Client: My target is an N-acetyltransferase from an Anaerolineae bacterium, possibly one domain of it: MNFDANELEVINNTEAQRFEIHLGDDLAVLEYMNFGSNIAYTHTEVPPAYEGKGVGARLAHAALEYAKEQGLKVNPVCPYVKSYLRRHPEYESIIWGN

The starting nanobody is: QVQLQESGGGSVQAGGSLKLSCAASGRTISGYHIGWFRQAPGQDREFVATILDQGVTFYADSVKGRFTISRDNAKNTGYLQMNSLKPEDTAVYYCAALRARSSSGSNRFQYWGQGTQVTVSS

Co-folded model of the target and the binder:
């Protein structure tokens, strides 16, 4: 089956406070916590079978666009999101403490 | 299951200080995020401060620079040092805990104390 991460639907599960991509029976997640006008991205987990296929980047993009839309400052606690931000300086203005 | 008990609340005059404690039992707080929330009569519970299991801290804008959250995992206790208190800080303060990287994936605070009253008079 051909796999294209750009076609994946990202769901914001506000009850669990995480972004999700459903990959059959597997789940890729980017967890967050809201703190007033700030949002912390605390953990990213992609199933091993889907590593290196752009799933994490898809999650990070959705999370950062959400923070922009909501007017939130981002604290990238998660190492994956920190790395993504280094590659995507267009988000510099929404990083907490910048 | 972790149980939380707040202490250190009371009455102070504006400009005063209080230190709240959140004693945990049942499990160590190592691996948990600890949060403080407050609720004044007729208002929704609001976020005050959080310290993550790795030590990163967050504060509500209304308390930043005046309040300091900390934790002592050896004593199984979280703390909230409240300085330069104002009448608008009057509320019941709740300690909360959340297991970091829970198998459920939920990031909602799951465990709550009973609350301690803080009253700041002018």
């Amino acid at each position: 089956m051909n796999f294209d991460a750009n076609e994946l639907e990202v769901i914001n599960n506000t009850e669990a406070q995480r972004f999700e991509i459903h990959l059959g029976d597997d789940l890729a997640v980017l967890e967050y916590m809201n703190f007033g006008s700030n949002i912390a991205y605390t953990h990213t987990e992609v199933p091993p079978a889907y590593e290196g296929k752009g799933v994490g980047a898809r999650l990070a993009h959705a999370a950062l666009e959400y923070a922009k839309e909501q007017g939130l400052k981002v604290n990238p606690v998660c190492p994956y999101v920190k790395s993504y931000l280094r590659r995507h300086p267009e988000y510099e203005s929404i990083i907490w403490g910048n | 299951q972790v149980q939380l008990q707040e202490s250190g609340g009371g009455s102070v005059q504006a400009g005063g200080s209080l230190k709240l404690s959140c004693a945990a039992s049942g499990r160590t707080i190592s691996g948990y995020h600890i949060g403080w929330f407050r609720q004044a009569p007729g208002q929704d519970r609001e976020f005050v401060a959080t310290i993550l299991d790795q030590g990163v801290t967050f504060y509500a804008d209304s308390v930043k620079g005046r309040f300091t959250i900390s934790r002592d995992n050896a004593k199984n206790t979280g703390y909230l040092q409240m300085n330069s208190l104002k009448p608008e800080d009057t509320a019941v303060y709740y300690c909360a805990a959340l297991r970091a990287r829970s198998s459920s994936g939920s990031n909602r605070f799951q465990y709550w104390g009973q609350g301690t009253q803080v009253t700041v008079s002018s």

Where do they meet?

Consultant: On target strands carrying Gln17, Arg18, Glu31, Met33, His43 and Asn75, and loops carrying Glu15, Ala16, Phe35, Val77 and Trp96. Numbering is sequential along each chain, without an antibody scheme. Nothing here is assayed; all structures and binding effects are computed. Each candidate is compared with the parent, the best design so far.

Client: Would N107G, in CDR3, be a step backward?

Consultant: No, the prediction is more like standing still, so the parent stays. Gly107 keeps the backbone hydrogen bond to target Ala16 but loses asparagine's contacts with target Gln17, Tyr32 and Met33. That side chain apparently adds little overall.

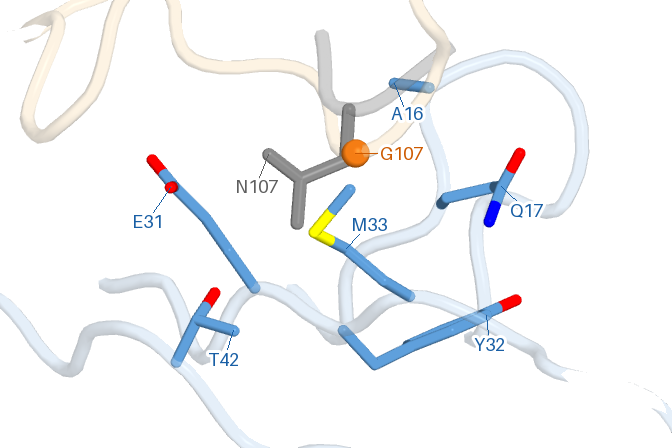
N107G near target Ala16, Gln17 and Tyr32, with the old side chain gray, the new residue orange and the target blue. Each close-up shows one of several predicted models, with close polar atoms joined by dashes; a bond that most other predictions lack is treated as absent in the text.

Client: In which direction does L52V, in CDR2, push binding?

Consultant: Downward, as modelled. Binder Leu52 rests against target Val77, while the valine candidate cannot be placed reliably. The shorter side chain may fail to reach that hydrophobic partner, and leucine stays.

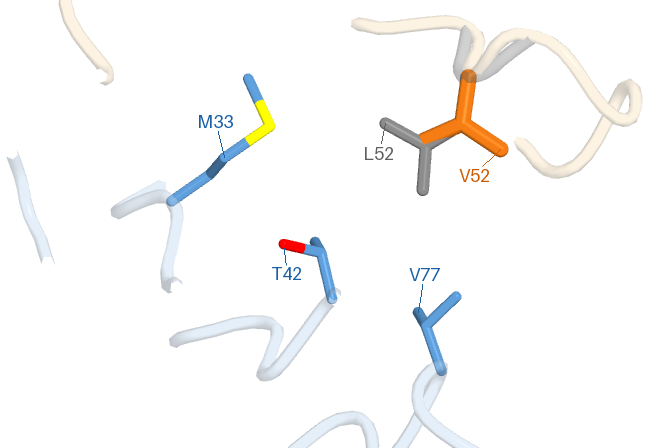
L52V laid onto the parent's pose, near target Met33, Thr42 and Val77.

Client: What is the net effect of R101F, N107R and R108Y, all in CDR3?

Consultant: A predicted loss in binding, so they are dropped. In the parent, Arg101 hydrogen-bonds to target His43, Asn107 to the target's Tyr32 backbone, and Arg108 forms a salt bridge with target Glu15. The candidate's pose is uncertain. Aromatic rings may suit this polar, acidic patch poorly, but no swap is isolated.

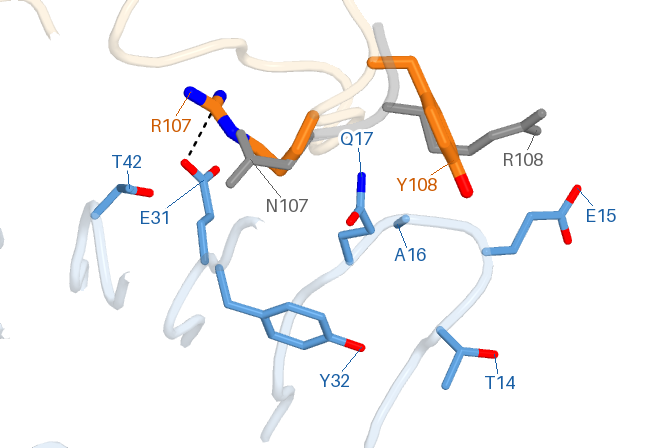
N107R and R108Y near target Glu15, Gln17 and Tyr32.

Client: Is it a worse binder after F58I, in CDR2?

Consultant: No, it is predicted to bind far better and becomes the parent. Binder Phe58 touches target Phe35, Ala40, Asn75 and Val77. Isoleucine keeps only Phe35 and Asn75, while the binder's framework Asp61 gains contact with target Trp96. Removing the bulky ring may let this face settle more comfortably, even though position 58 itself touches less.

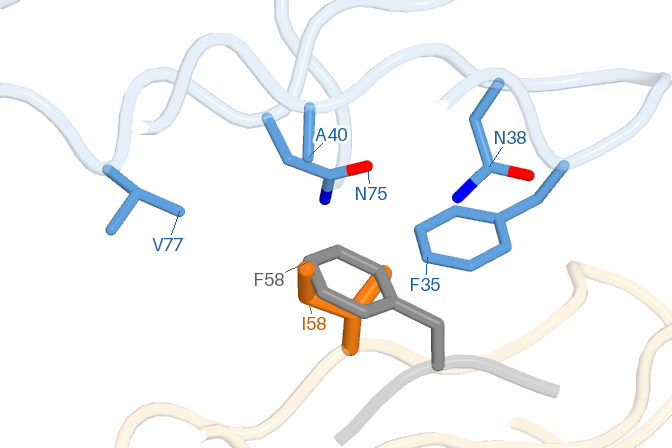
F58I among target Phe35, Ala40, Asn75 and Val77.

Client: Would D53Y with I58L, both in CDR2, be a step backward?

Consultant: Yes, modelled binding worsens, and neither is kept. Binder position 53 has no lasting target contact either way. Leu58 keeps target Phe35 and Asn75 and adds Trp96, so the contacts don't explain the loss.

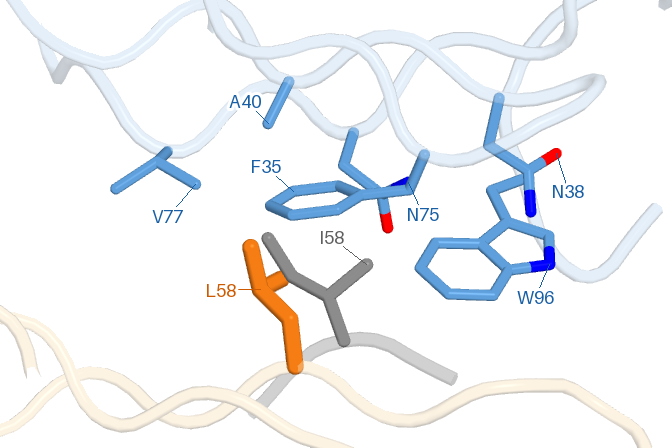
I58L near target Phe35, Asn75 and Trp96.

Client: Which way does binding move when I58L comes with R108Q and F109Y in CDR3?

Consultant: Downward in the prediction, leaving the parent unchanged. Its Arg108 hydrogen-bonds to the target's Thr14 backbone and leans on target Gln17, whereas glutamine only grazes that area. Binder Tyr109 keeps the contact with target Met33, and Leu58 adds target Val77. Losing the positive charge may hurt. Both leucine candidates also fall short, hinting that isoleucine's shape fits better, though neither isolates it.

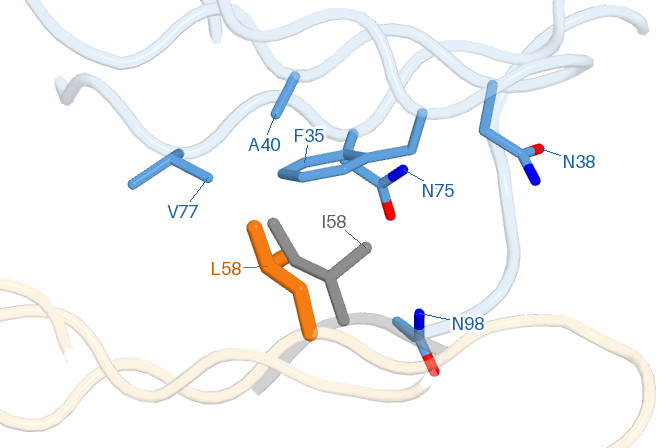
I58L near target Phe35, Asn75 and Val77.

Client: What is the net effect of H33N in CDR1 with L98A and S103Y in CDR3?

Consultant: A computed gain in binding, and all three carry forward. Binder Asn33 touches target Met33 more lightly than histidine, Ala98 skims it as leucine does, and Tyr103 newly brushes target Arg18. Elsewhere, binder Arg101 gains contact with target Glu31 and Ser102 gains hydrogen bonds to target Ala16 and Glu31, although binder Lys64 leaves target Trp96 and Asn107 loses a backbone bond to target Gln17. CDR3 may be reseating, but no single swap can take the credit.

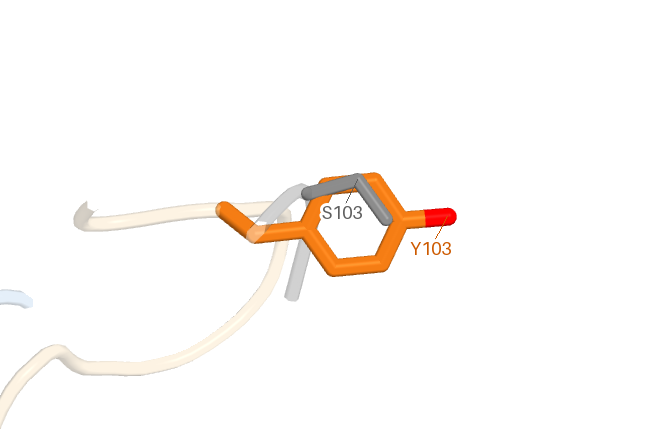
S103Y, with no target residue close enough to draw.

Client: Does N107T, in CDR3, make a worse binder than this parent?

Consultant: No, it is expected to bind better and takes over as parent. Thr107 keeps the hydrogen bond to the target's Tyr32 backbone and loses the one to target Gln17. Binder Ser102 trades its bond to target Ala16 for packing and gains bonds to target Arg18 and Glu31. Since glycine at 107 is neutral, threonine's advantage may come from its compact, branched shape organizing the loop.

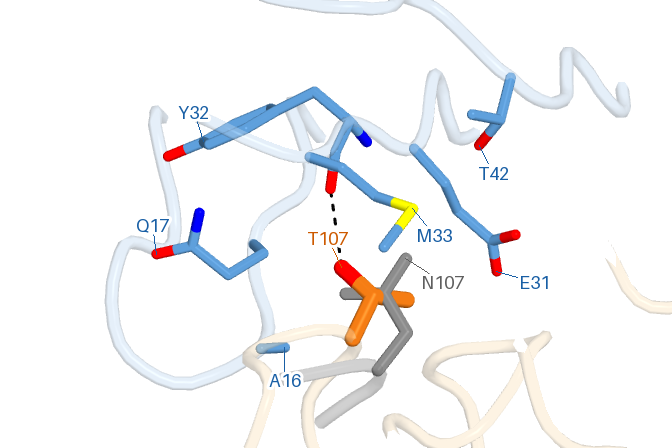
N107T near target Gln17, Glu31 and Tyr32.

Client: Would V56Y, in CDR2, set the binder back?

Consultant: No, predicted binding holds about level, so valine stays. Both side chains lie against target Val77, and binder Ser106 loses its packing with target Ala16. The larger ring finds no new partner.

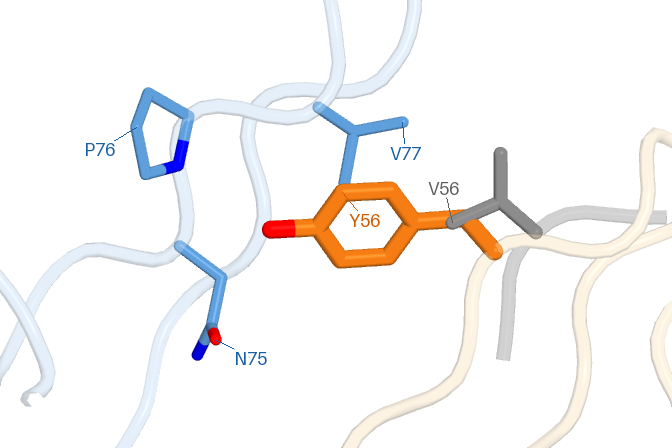
V56Y beside target Asn75, Pro76 and Val77.

Client: In which direction do G105I and R108L, in CDR3, push binding?

Consultant: Steeply downward, by prediction, so both are discarded. The parent's Gly105 just brushes target Ala16, while its Arg108 hydrogen-bonds to target Thr14 and Gln17. The candidate has no dependable pose. Leucine's side chain cannot make those bonds, and isoleucine may restrict a loop that needs glycine's flexibility.

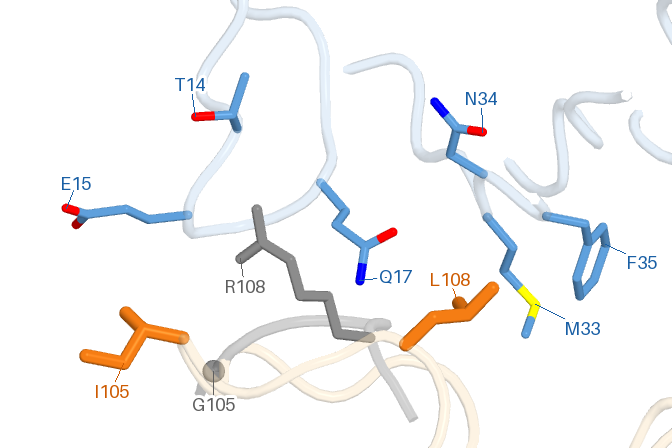
R108L and G105I near target Thr14, Glu15 and Gln17.

Client: What is the net result of N33H, T50V and S106I, one in each CDR?

Consultant: A large loss in modelled binding, so the parent stands. Binder positions 33 and 50 still touch target Met33 and Phe35, respectively. Binder Ile106 still meets target Ala16 but loses serine's hydrogen bond to the target's Glu15 backbone, and binder Arg101 and Ser102 shed contacts too. The missing hydroxyl may unsettle CDR3, though the other swaps could contribute.

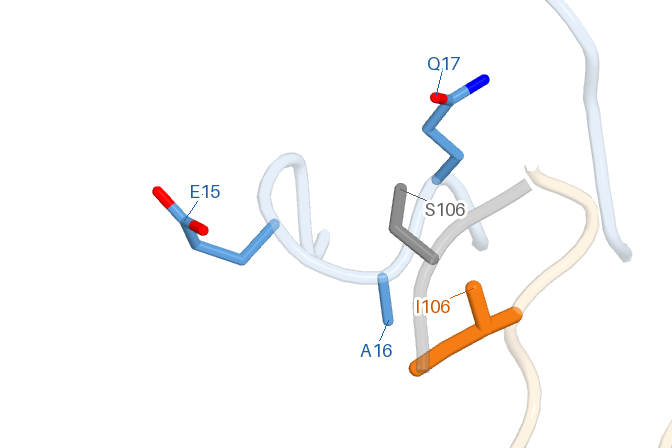
S106I beside target Glu15, Ala16 and Gln17.

Client: Is it a worse binder with T50V in CDR2 and R108K in CDR3?

Consultant: No, it is predicted to bind better and is the new parent. Val50 sits against target Phe35 as threonine does, but offers the ring a wholly nonpolar surface. Binder Lys108 exchanges arginine's hydrogen bonds for a salt bridge with target Glu15, and binder Thr107 gains hydrogen bonds to target Gln17. Either swap could be responsible, and T50V now looks a less likely cause of the previous loss.

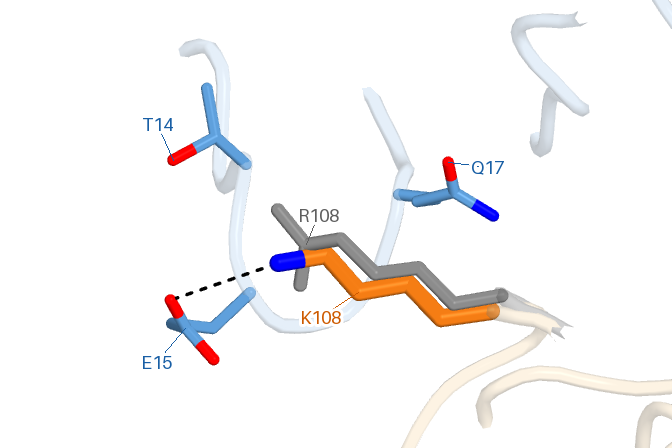
R108K near target Thr14, Glu15 and Gln17.

Client: Would S102I with F109I, in CDR3, be a step backward?

Consultant: Yes, computed binding worsens greatly, and neither is kept. Binder Ser102 hydrogen-bonds to target Arg18 and Glu31, and Phe109 lies against target Met33 and Phe35. The candidate's placement is unresolved. Isoleucine supplies neither the hydroxyl nor the broad ring, and either absence could matter.

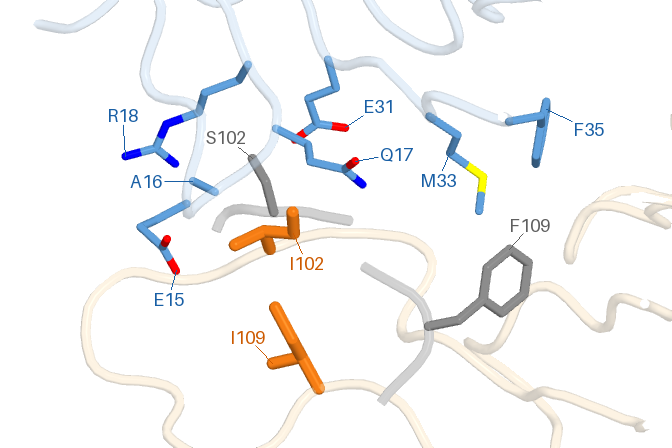
S102I and F109I laid onto the parent's pose, near target Arg18, Glu31, Met33 and Phe35.

Client: Which way does V56L in CDR2, with Y103N and F109Y in CDR3, move binding?

Consultant: Sharply downward, as predicted, so the parent remains. Its Val56 touches target Val77, its Tyr103 only skims target Arg18 and Glu31, and its Phe109 covers target Met33 and Phe35. No trustworthy pose shows the new contacts. Position 56 tolerates tyrosine, which shifts suspicion toward a hydroxyl at 109 in a hydrophobic spot, or a loop disturbed at 103.

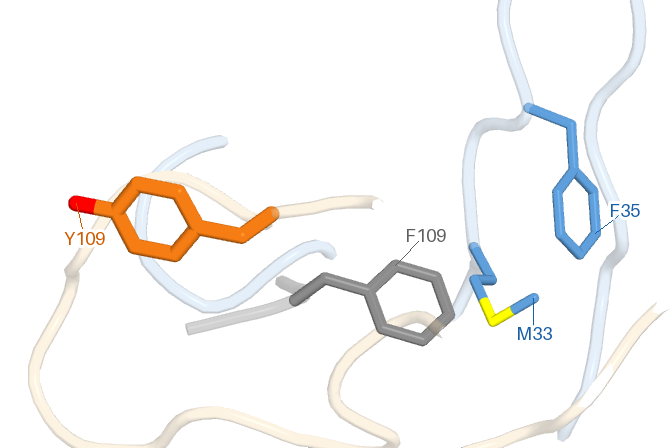
F109Y beside target Met33 and Phe35.

Client: What is the net effect of Y59L in CDR2 and F109G in CDR3?

Consultant: A heavy predicted loss in binding, and both are dropped. Binder Tyr59 makes only glancing contact with target Trp96, whereas glycine at 109 removes the whole ring facing target Met33 and Phe35. That seems the likelier cause, but the swaps come together and the new pose is uncertain.

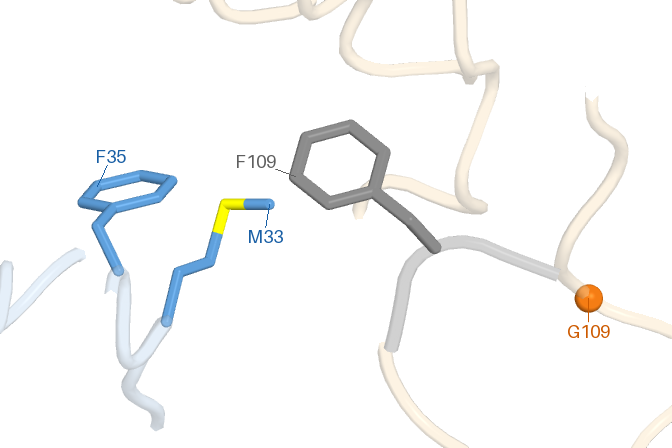
F109G laid onto the parent's pose, beside target Met33 and Phe35.

Client: Is it a worse binder after I58V in CDR2, with S102M and S106K in CDR3?

Consultant: Yes, it is expected to bind far worse, so the parent is retained. Valine shortens the side chain touching target Asn75. Binder Ser102 and Ser106 give up hydroxyls suited to hydrogen bonding with target Arg18, Glu31 and the Glu15 backbone. Their longer replacements may also crowd the loop, but without a reliable pose the cause stays open.

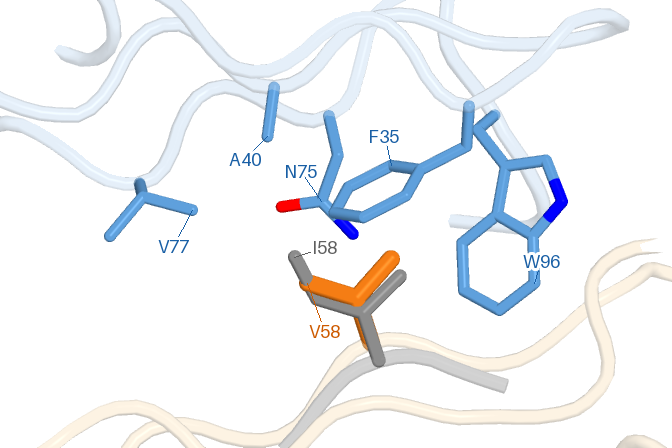
I58V near target Phe35, Asn75 and Val77.

Client: Which design comes out best overall?

Consultant: The one carrying H33N, T50V, F58I, L98A, S103Y, N107T and R108K. It is predicted to bind far better than the start, with a confidently modelled interface: QVQLQESGGGSVQAGGSLKLSCAASGRTISGYNIGWFRQAPGQDREFVAVILDQGVTIYADSVKGRFTISRDNAKNTGYLQMNSLKPEDTAVYYCAAARARSYSGSTKFQYWGQGTQVTVSS

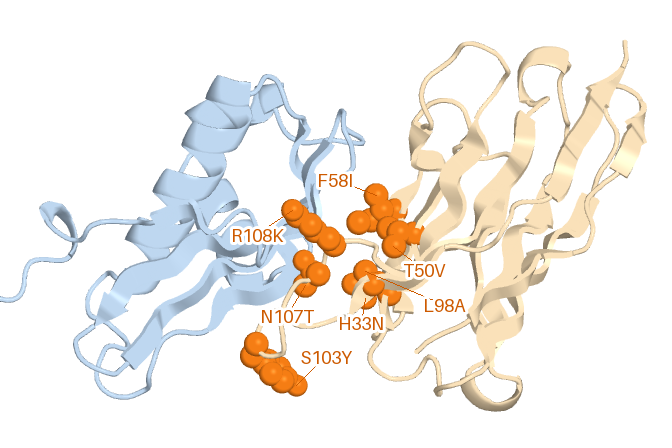
The final complex, with the target pale blue, the binder pale orange and side chains that differ from the start as orange spheres.

Client: What does this target want from a binder?

Consultant: The predictions favor fitted hydrophobic packing beside a polar network. Binder Phe47, Val50 and Phe109 cover target Phe35, with Phe109 and Asn33 also meeting target Met33. Binder Leu52 and Val56 meet target Val77. At binder position 58, against target Asn75, isoleucine is strongly preferred to phenylalanine.

In CDR3, they favor small hydroxyl side chains at Ser102, Ser106 and Thr107, bonding to the target's Glu15 to Arg18 stretch, Glu31 and Tyr32. Positive charges flank these, with binder Arg101 pairing with target Glu31 and Glu45, and Lys108 with target Glu15.

They argue against shortening binder Leu52, and extra bulk at 56 brings no predicted gain. On the weaker evidence of combined swaps, avoid enlarging Ser102 or Ser106, removing the charge at 101 or 108, or replacing Ile58 or Phe109.